# Substitutions in an antibody Fv against an Imm33 domain-containing protein

Target, an immunity protein Imm33 domain-containing protein from Actinomycetes: MGTFDCIPRAGGCVVSKNVINGVAPVRWMVRHEPLNPMDNGWRVFSGIDTDEFIADPHNMAVVDYNTLCDIEPACIPVFALPAGSDIQLIIDDEGRRRWFDSNSGDELLF

Starting Fv: VH: QITLKESGPTLVKPTQTLTLTCTFSGFKLRIVGIAISWIRQPPGKALEWLALIEYDDDTENNPSLKSRLTVTKDTSKNQVVLTMTNMDPVDTATYYCARRRLLIGFNYWGQGTLVTVSS VL: DIQMTQSPSSLSTSVGDRVTITCRASQGIYFGLAWYQQKPGKAPKLLIYEVAILQSGVASRFSGSGSGTDFTFTISSLQPEDVATYFCQQRGSSHPTFGQGTKLEIK

Backbone model:
């Protein structure tokens, strides 16, 4: 299975090592204002991540957003959401990916 | 829009039990990483975290007050209830409910309610 | 419990000045540190989380830095509306604790 850039110049994001290492799937994401030109602001977490886990930088990885998209293709359509976005990924029994706004609980449609 | 509002008595006598209700709107507690927390602030002093109830009904109480605190929720009414037993004048404070978001912290707060404990 | 100690407890300075407030944790908390602003009679407002990340809608004159146990909050150019109490909060443990606050006033 090959890797390719679905989103040109997508930038870097911070991803839980539970996601990177395949321990748990992407469950929720938050987009912050970028810290530097290479940072696209996305922060990506699994459903088993705790505040203590997230606070430790050894548990987080900086990766190209396209690397995240290789792991979870449902991250492709949400890339362009603005800073301040806070979203939940639900994977149903049939493997369908559905995104929800963390604040309202409303489903996002693409 | 996300809102939270505290309600309950503003004056209680020593030894009485305080019951406060947080009514919220604009979000659902079933969202992973979302919790409702109770936090108090005595006049002129630091904020003190009291208790929290998670999406999955897990609760946690501040260890220094653990036996005095109970947090419950009523999802049909969008309410979280704090019960604090054996009130004392040192418990006089403004009581807040706040939404905690994993990673971020307490990004939405109620306006707070001052509870005075005096004889 | 992780104790958070702020310095100074109060500060009086002029509009346009740079303001620096520090917070020290009793043990390492990595990046688990947030800063809040609280105006009299109002609920706290989150300004900064994860040490340095600005909350949406917060002015760029506010910033944070630090790691481990020592953290700094800075206002690059004080404005009249910045009169408030500022405090840190840690999330490096199972329950949060808050600094005692720094009251900021304008001369």

No binder described here has been made or assayed; all structures and binding effects are computed. Binder residues carry the prefix H: (heavy chain) or L: (light chain), and target residues have none. Numbering is sequential along each chain rather than by an antibody scheme.

The site combines a face of β-strands, bearing Trp28, Phe45, Asp86 and Gln88, with a largely helical stretch from Asp51 to His58. Loops add His32, Ser102 and Asn103. In the starting model, the heavy chain covers the strands and the Ser102 loop, the light chain meets His32 and the helical stretch, and both reach Asp51. Each trial is compared with the working design, the best variant up to that point.

## Trial 1: L:Tyr49→Ser

Against the target, L:Tyr49→Ser makes for a worse predicted binder. This framework tyrosine lies against His32 and hydrogen-bonds to it. Serine keeps a hydroxyl but is probably too short for either contact, and the variant has no reliable binding pose. The tyrosine stays.

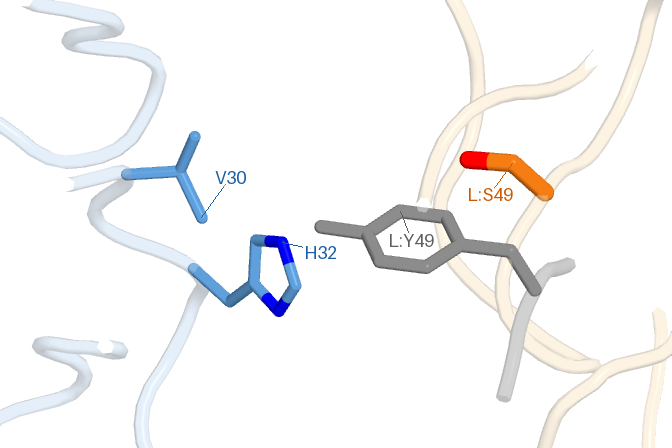
L:Tyr49→Ser near Val30 and His32, with the old side chain in gray, the new one in orange and target residues in blue. These views use one predicted model apiece and draw its polar contacts as dashes; a bond that most other predictions lack is treated as absent in the text.

## Trial 2: L:Gly32→Tyr

The L:Gly32→Tyr variant is predicted to perform worse than the working design and is set aside. The glycine, in CDR-L1, only grazes Ala55. A large ring may not fit there, although the variant's placement is too uncertain to show a clash.

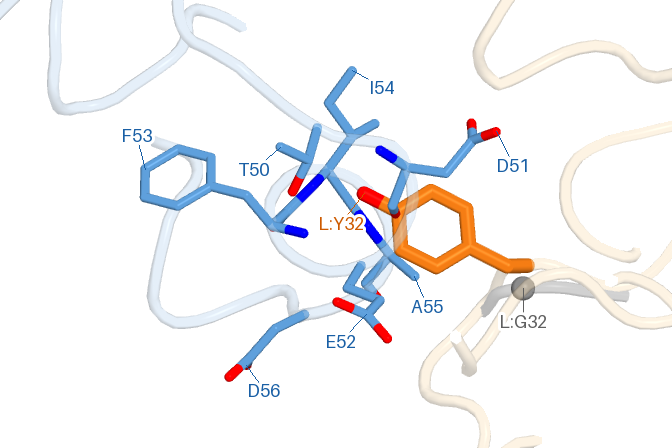
L:Gly32→Tyr laid onto the earlier design's pose, beside the target stretch from Thr50 to Asp56.

## Trial 3: L:Tyr49→Glu

Built from the working design, the L:Tyr49→Glu variant is computed to be the weaker binder. Glutamate could in principle hydrogen-bond to His32, but no dependable pose emerges. Like serine, it is polar and lacks a ring, which suggests that aromatic packing matters here. L:Tyr49 is retained.

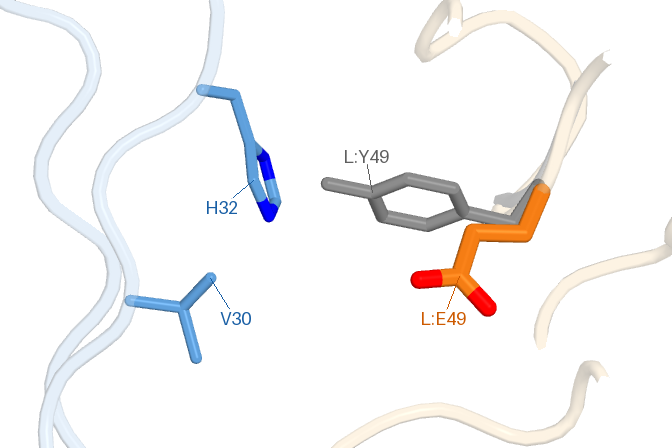
L:Tyr49→Glu laid onto the earlier design's pose, with Val30 and His32.

## Trial 4: H:Arg101→Ile

Should H:Arg101→Ile be adopted, the target is expected to be held more weakly, so arginine stays. This CDR-H3 residue rests on Trp28, forms a salt bridge with Asp86 and hydrogen-bonds to Ser102. Isoleucine can supply neither polar interaction, a plausible reason why the variant finds no clear position on the target.

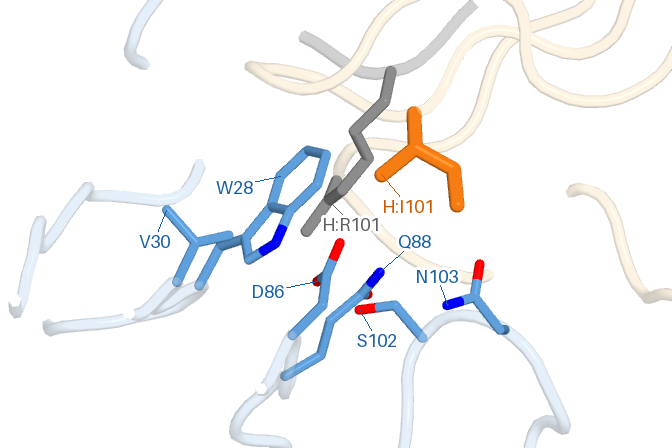
H:Arg101→Ile with Trp28, Asp86, Ser102 and neighboring target residues.

## Trial 5: H:Val32→Asp + L:Tyr49→Gln

Adding H:Val32→Asp + L:Tyr49→Gln is predicted to make binding weaker. H:Val32, in CDR-H1, contacts Arg27 and hydrogen-bonds through its backbone to Gln88. Aspartate might pair with Arg27, but the modelled complex is too uncertain to tell. Glutamine meanwhile removes the ring beside His32. The effects cannot be separated, and neither substitution is kept.

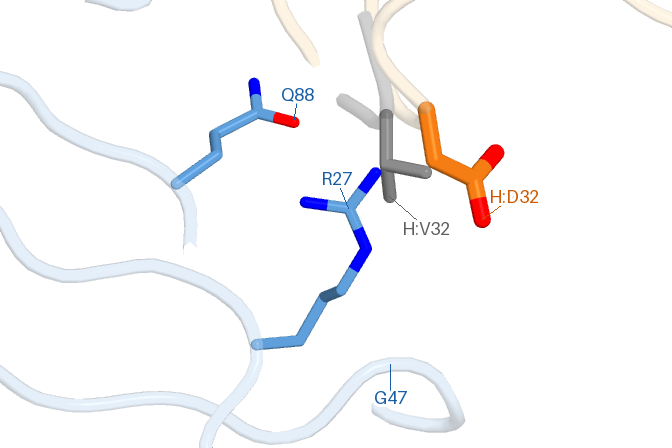
H:Val32→Asp with Arg27, Gly47 and Gln88.

## Trial 6: L:Ile29→Phe

L:Ile29→Phe makes for a worse binder in the prediction and is dropped. The isoleucine has only marginal contact with Ala55, and the variant cannot be placed reliably, so contacts do not explain the result. A bulkier side chain may distort CDR-L1.

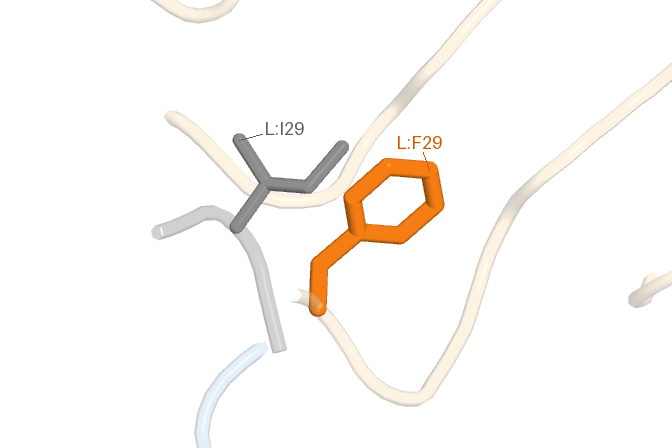
L:Ile29→Phe, with no target residue close enough to be drawn.

## Trial 7: H:Lys28→Tyr

Against the target, the H:Lys28→Tyr variant is computed to perform worse than the working design. This CDR-H1 lysine merely brushes Asn103 and Ser104. With no trustworthy pose for the variant, the cause remains unclear, and lysine is kept.

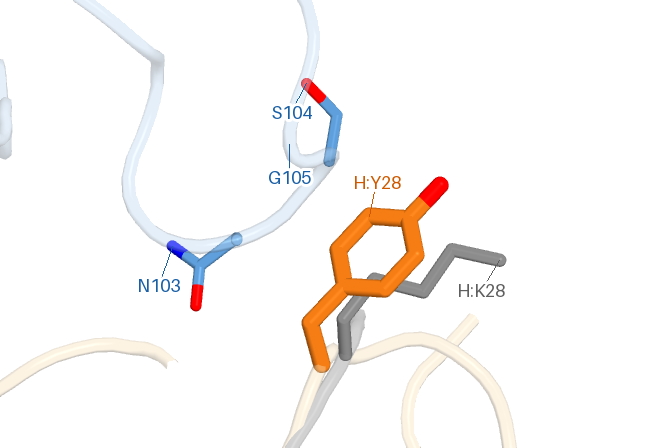
H:Lys28→Tyr beside Asn103, Ser104 and Gly105.

## Trial 8: H:Arg101→Lys

The H:Arg101→Lys variant is predicted to be a weaker binder than the working design from which it is built. Lysine preserves the positive charge, yet its pose is unresolved. Charge alone therefore seems insufficient: arginine's flat guanidinium group may be better suited to lying on Trp28 while reaching Asp86. The working design is unchanged.

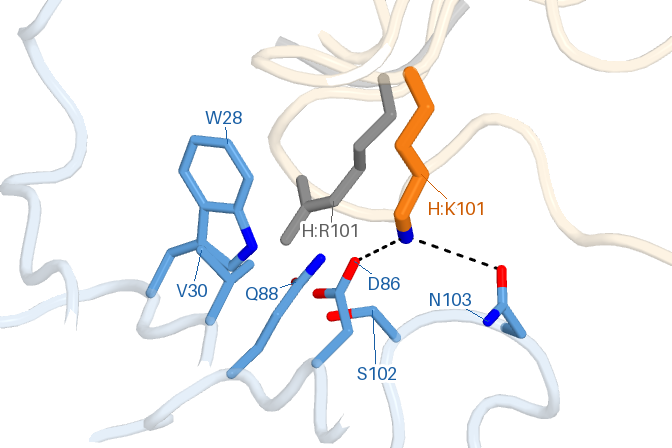
H:Arg101→Lys with Trp28, Asp86, Ser102 and neighboring target residues.

## Trial 9: H:Arg101→Val

With H:Arg101→Val, the target is expected to be held more weakly. Valine is short and uncharged, so it cannot replace the salt bridge to Asp86 and probably offers Trp28 little surface. As with isoleucine, no convincing complex results, and the substitution is not adopted.

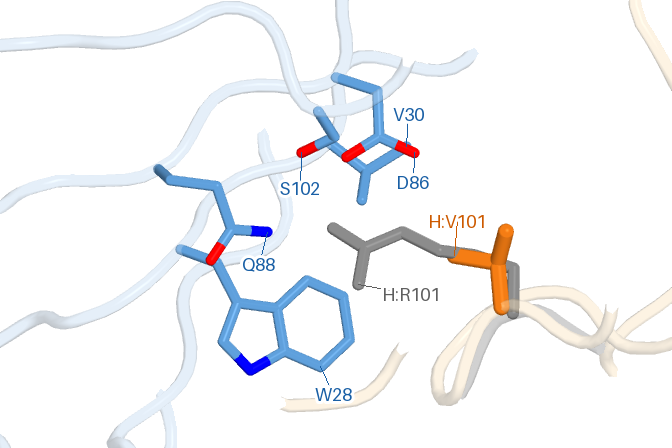
H:Arg101→Val laid onto the earlier design's pose, with Trp28, Val30, Asp86, Gln88 and Ser102.

## Trial 10: L:Gly32→Lys

Adding L:Gly32→Lys is predicted to weaken binding, and glycine stays. A flexible, positive side chain might seem suited to nearby Asp51, but there is no reliable pose to support that pairing. Together with the tyrosine result, this suggests that space near Ala55 is tight or that the loop needs glycine's backbone freedom.

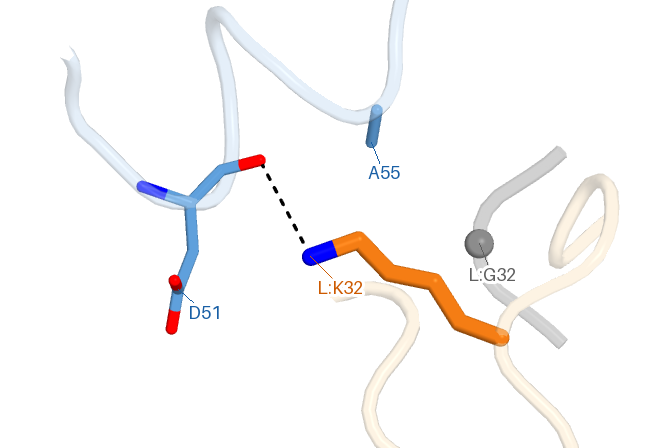
L:Gly32→Lys with Asp51 and Ala55.

## Trial 11: H:Arg99→His

Against the target, H:Arg99→His makes for a worse modelled binder and is not kept. H:Arg99, in CDR-H3, hydrogen-bonds to Asn103. Histidine can also form hydrogen bonds but may lack the reach, a point that the variant's uncertain placement leaves open.

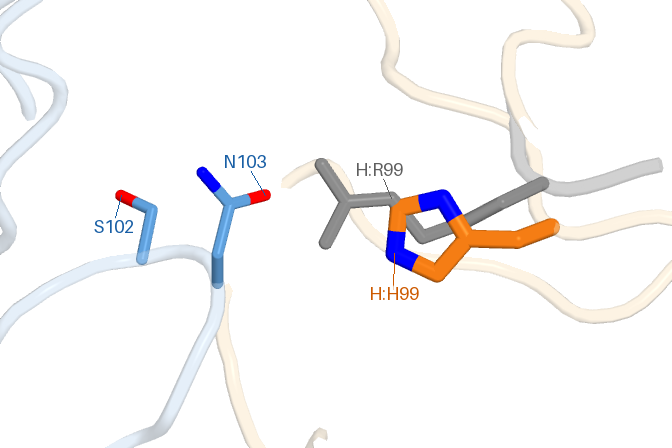
H:Arg99→His with Ser102 and Asn103.

## Trial 12: H:Ile31→Tyr

The H:Ile31→Tyr variant is predicted to perform far better than the working design and replaces it. In CDR-H1, isoleucine contacts Gln88 and Ser102. Tyrosine keeps these partners and extends to Phe100 and Gly105, so the gain plausibly comes from a longer, flat side chain covering more of the junction between strand and loop.

Nearby, H:Val32 gains contact with Gly47, and H:Ile34 with Ser102. H:Arg101 loses its hydrogen bond to Ser102, which suggests that this bond is dispensable.

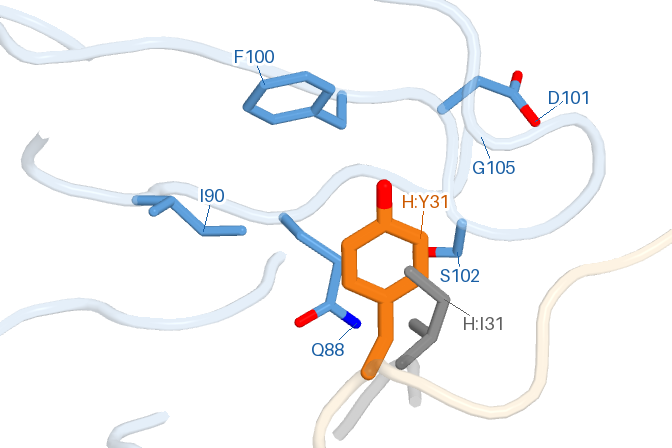
H:Ile31→Tyr with Gln88, Ile90, Phe100, Asp101, Ser102 and Gly105.

## Trial 13: H:Gly26→Tyr + L:Gly32→Val

Built from the new working design, H:Gly26→Tyr + L:Gly32→Val is by far the weaker predicted binder, with no well-defined pose. H:Gly26, in CDR-H1, lightly touches Asn103 and Ser104, as L:Gly32 does Ala55. Both substitutions add bulk and restrict the backbone. The result fits the earlier losses at L:Gly32, but either change could be responsible. Both glycines remain.

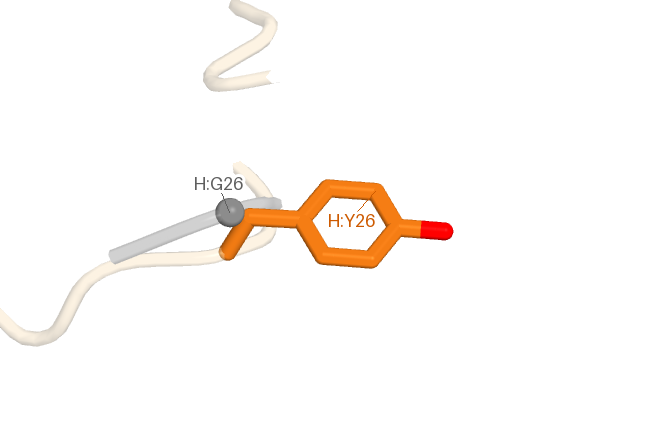
H:Gly26→Tyr, with no target residue near enough to be shown.

## Trial 14: L:Gly92→Tyr + L:His95→Pro

Should L:Gly92→Tyr + L:His95→Pro be adopted, the target is expected to be held more tightly. Both positions lie in CDR-L3. Where glycine hardly reaches Glu52 and Ala55, tyrosine lies against both, covering more of the helical surface. Neither histidine nor proline at L:95 makes a lasting target contact.

The new packing is a plausible explanation, but proline could also help by stiffening the loop, and no variant separates the effects. Both substitutions are carried forward.

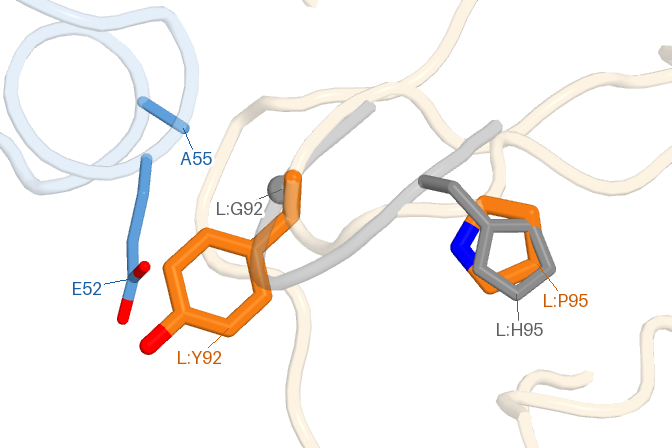
L:Gly92→Tyr + L:His95→Pro with Glu52 and Ala55.

## Trial 15: H:Arg101→Leu

Adding H:Arg101→Leu is predicted to make binding far weaker. The Trp28 packing and the salt bridge both disappear, leaving leucine in only glancing contact with Asp86. Elsewhere, H:Lys28 loses a backbone hydrogen bond with Asn103, H:Tyr31 leaves Ser102, and H:Leu103 leaves Ile54.

H:Tyr31 gains Ile90, and H:Arg100 forms a salt bridge with Asp51, but these evidently do not compensate. The isoleucine, lysine, valine and leucine results together suggest that this position needs both the charge and the shape of arginine, which stays.

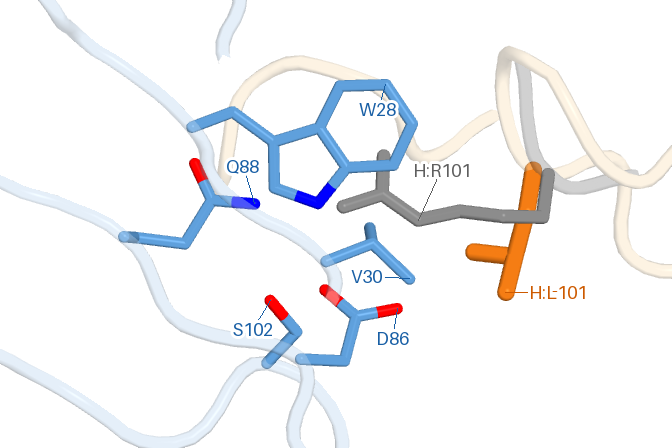
H:Arg101→Leu with Trp28, Val30, Asp86, Gln88 and Ser102.

## Trial 16: H:Leu103→Phe

Against the target, H:Leu103→Phe makes for a better predicted binder and joins the working design. The CDR-H3 leucine contacts Phe45 and Ile54, and its backbone hydrogen-bonds to Asp51. Phenylalanine preserves these interactions and also reaches Trp28, Val30, His32 and Arg43. Its ring probably fills this largely aromatic and hydrophobic patch more completely. L:Ile53 also gains contact with Leu35, while the backbone hydrogen bond between H:Lys28 and Asn103 is lost.

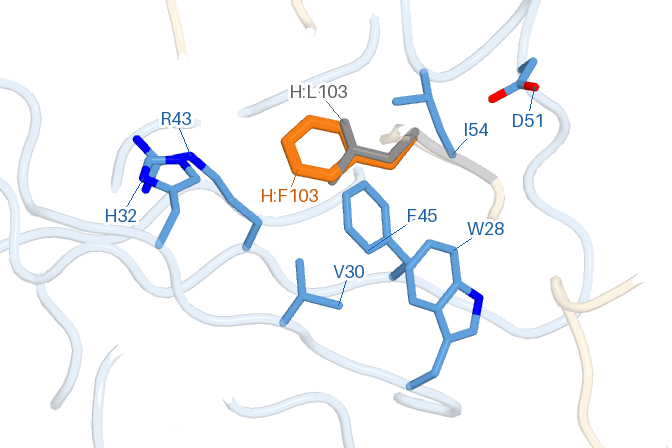
H:Leu103→Phe with Trp28, Val30, His32, Arg43, Phe45, Asp51 and Ile54.

## Trial 17: L:Tyr30→Ser

The L:Tyr30→Ser variant is computed to perform worse than the working design. This CDR-L1 tyrosine lies across Ala55, Asp56 and Pro57. Serine exchanges that packing for a hydrogen bond to the backbone of Ala55, apparently a poor trade at a surface where water can compete for such bonds. L:Tyr30 is retained.

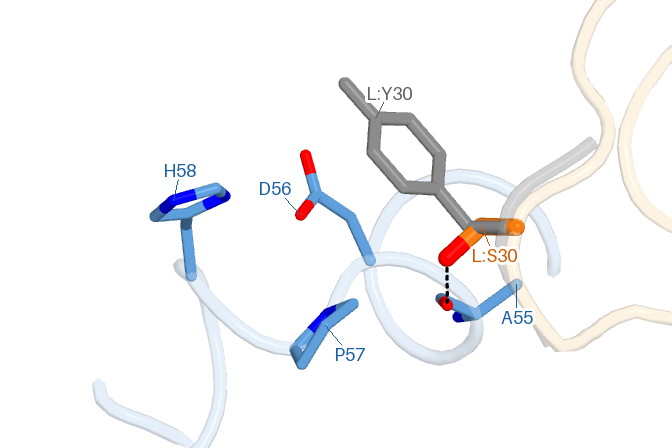
L:Tyr30→Ser with Ala55, Asp56, Pro57 and His58.

## The final design

The best variant in the series carries H:Ile31→Tyr + H:Leu103→Phe + L:Gly92→Tyr + L:His95→Pro. It is predicted to bind far better than the starting Fv, and its interface is modelled with confidence.

Final Fv: VH: QITLKESGPTLVKPTQTLTLTCTFSGFKLRYVGIAISWIRQPPGKALEWLALIEYDDDTENNPSLKSRLTVTKDTSKNQVVLTMTNMDPVDTATYYCARRRLFIGFNYWGQGTLVTVSS VL: DIQMTQSPSSLSTSVGDRVTITCRASQGIYFGLAWYQQKPGKAPKLLIYEVAILQSGVASRFSGSGSGTDFTFTISSLQPEDVATYFCQQRYSSPPTFGQGTKLEIK

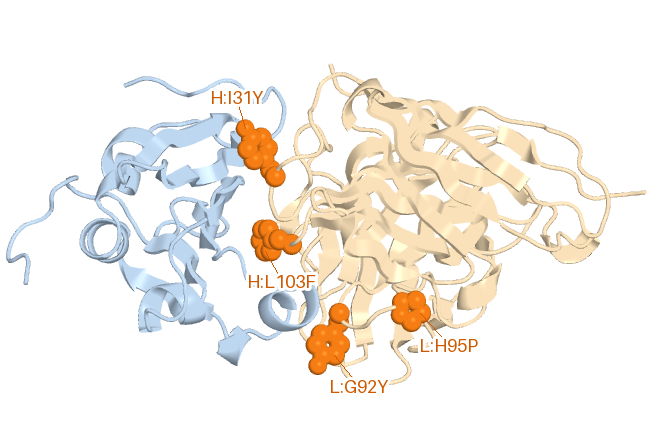
The whole final complex, with the target in pale blue, the binder in pale orange and the side chains that differ from the start as orange spheres.

## What the target wants from a binder

The predictions favor aromatic side chains where there is target surface to cover: H:Tyr31 over Gln88 and Phe100, and H:Phe103 among Trp28, Phe45 and Ile54. Along the helical stretch, L:Tyr30 and L:Phe31 meet Ala55 and Pro57. L:Tyr92 adds contact with Glu52, although its benefit is seen only together with L:Pro95.

Among polar positions, they favor arginine at H:101, against Trp28 and Asp86, and arginine over histidine at H:99, facing Asn103. Asp51 is held in the model by a salt bridge from L:Arg91 and by the backbone of H:Phe103. Tyrosine is preferred at L:49 in the starting design, though its His32 contact is not evident in the final model.

The predictions argue against lysine or aliphatic residues at H:101, against trading the rings at L:30 or L:49 for smaller polar side chains, and against replacing L:Gly32. Aromatic bulk is not favored everywhere: it lowers predicted binding at L:29 and H:28. The favored rings are those that extend packing on the target while leaving the salt bridges to Asp86 and Asp51 intact.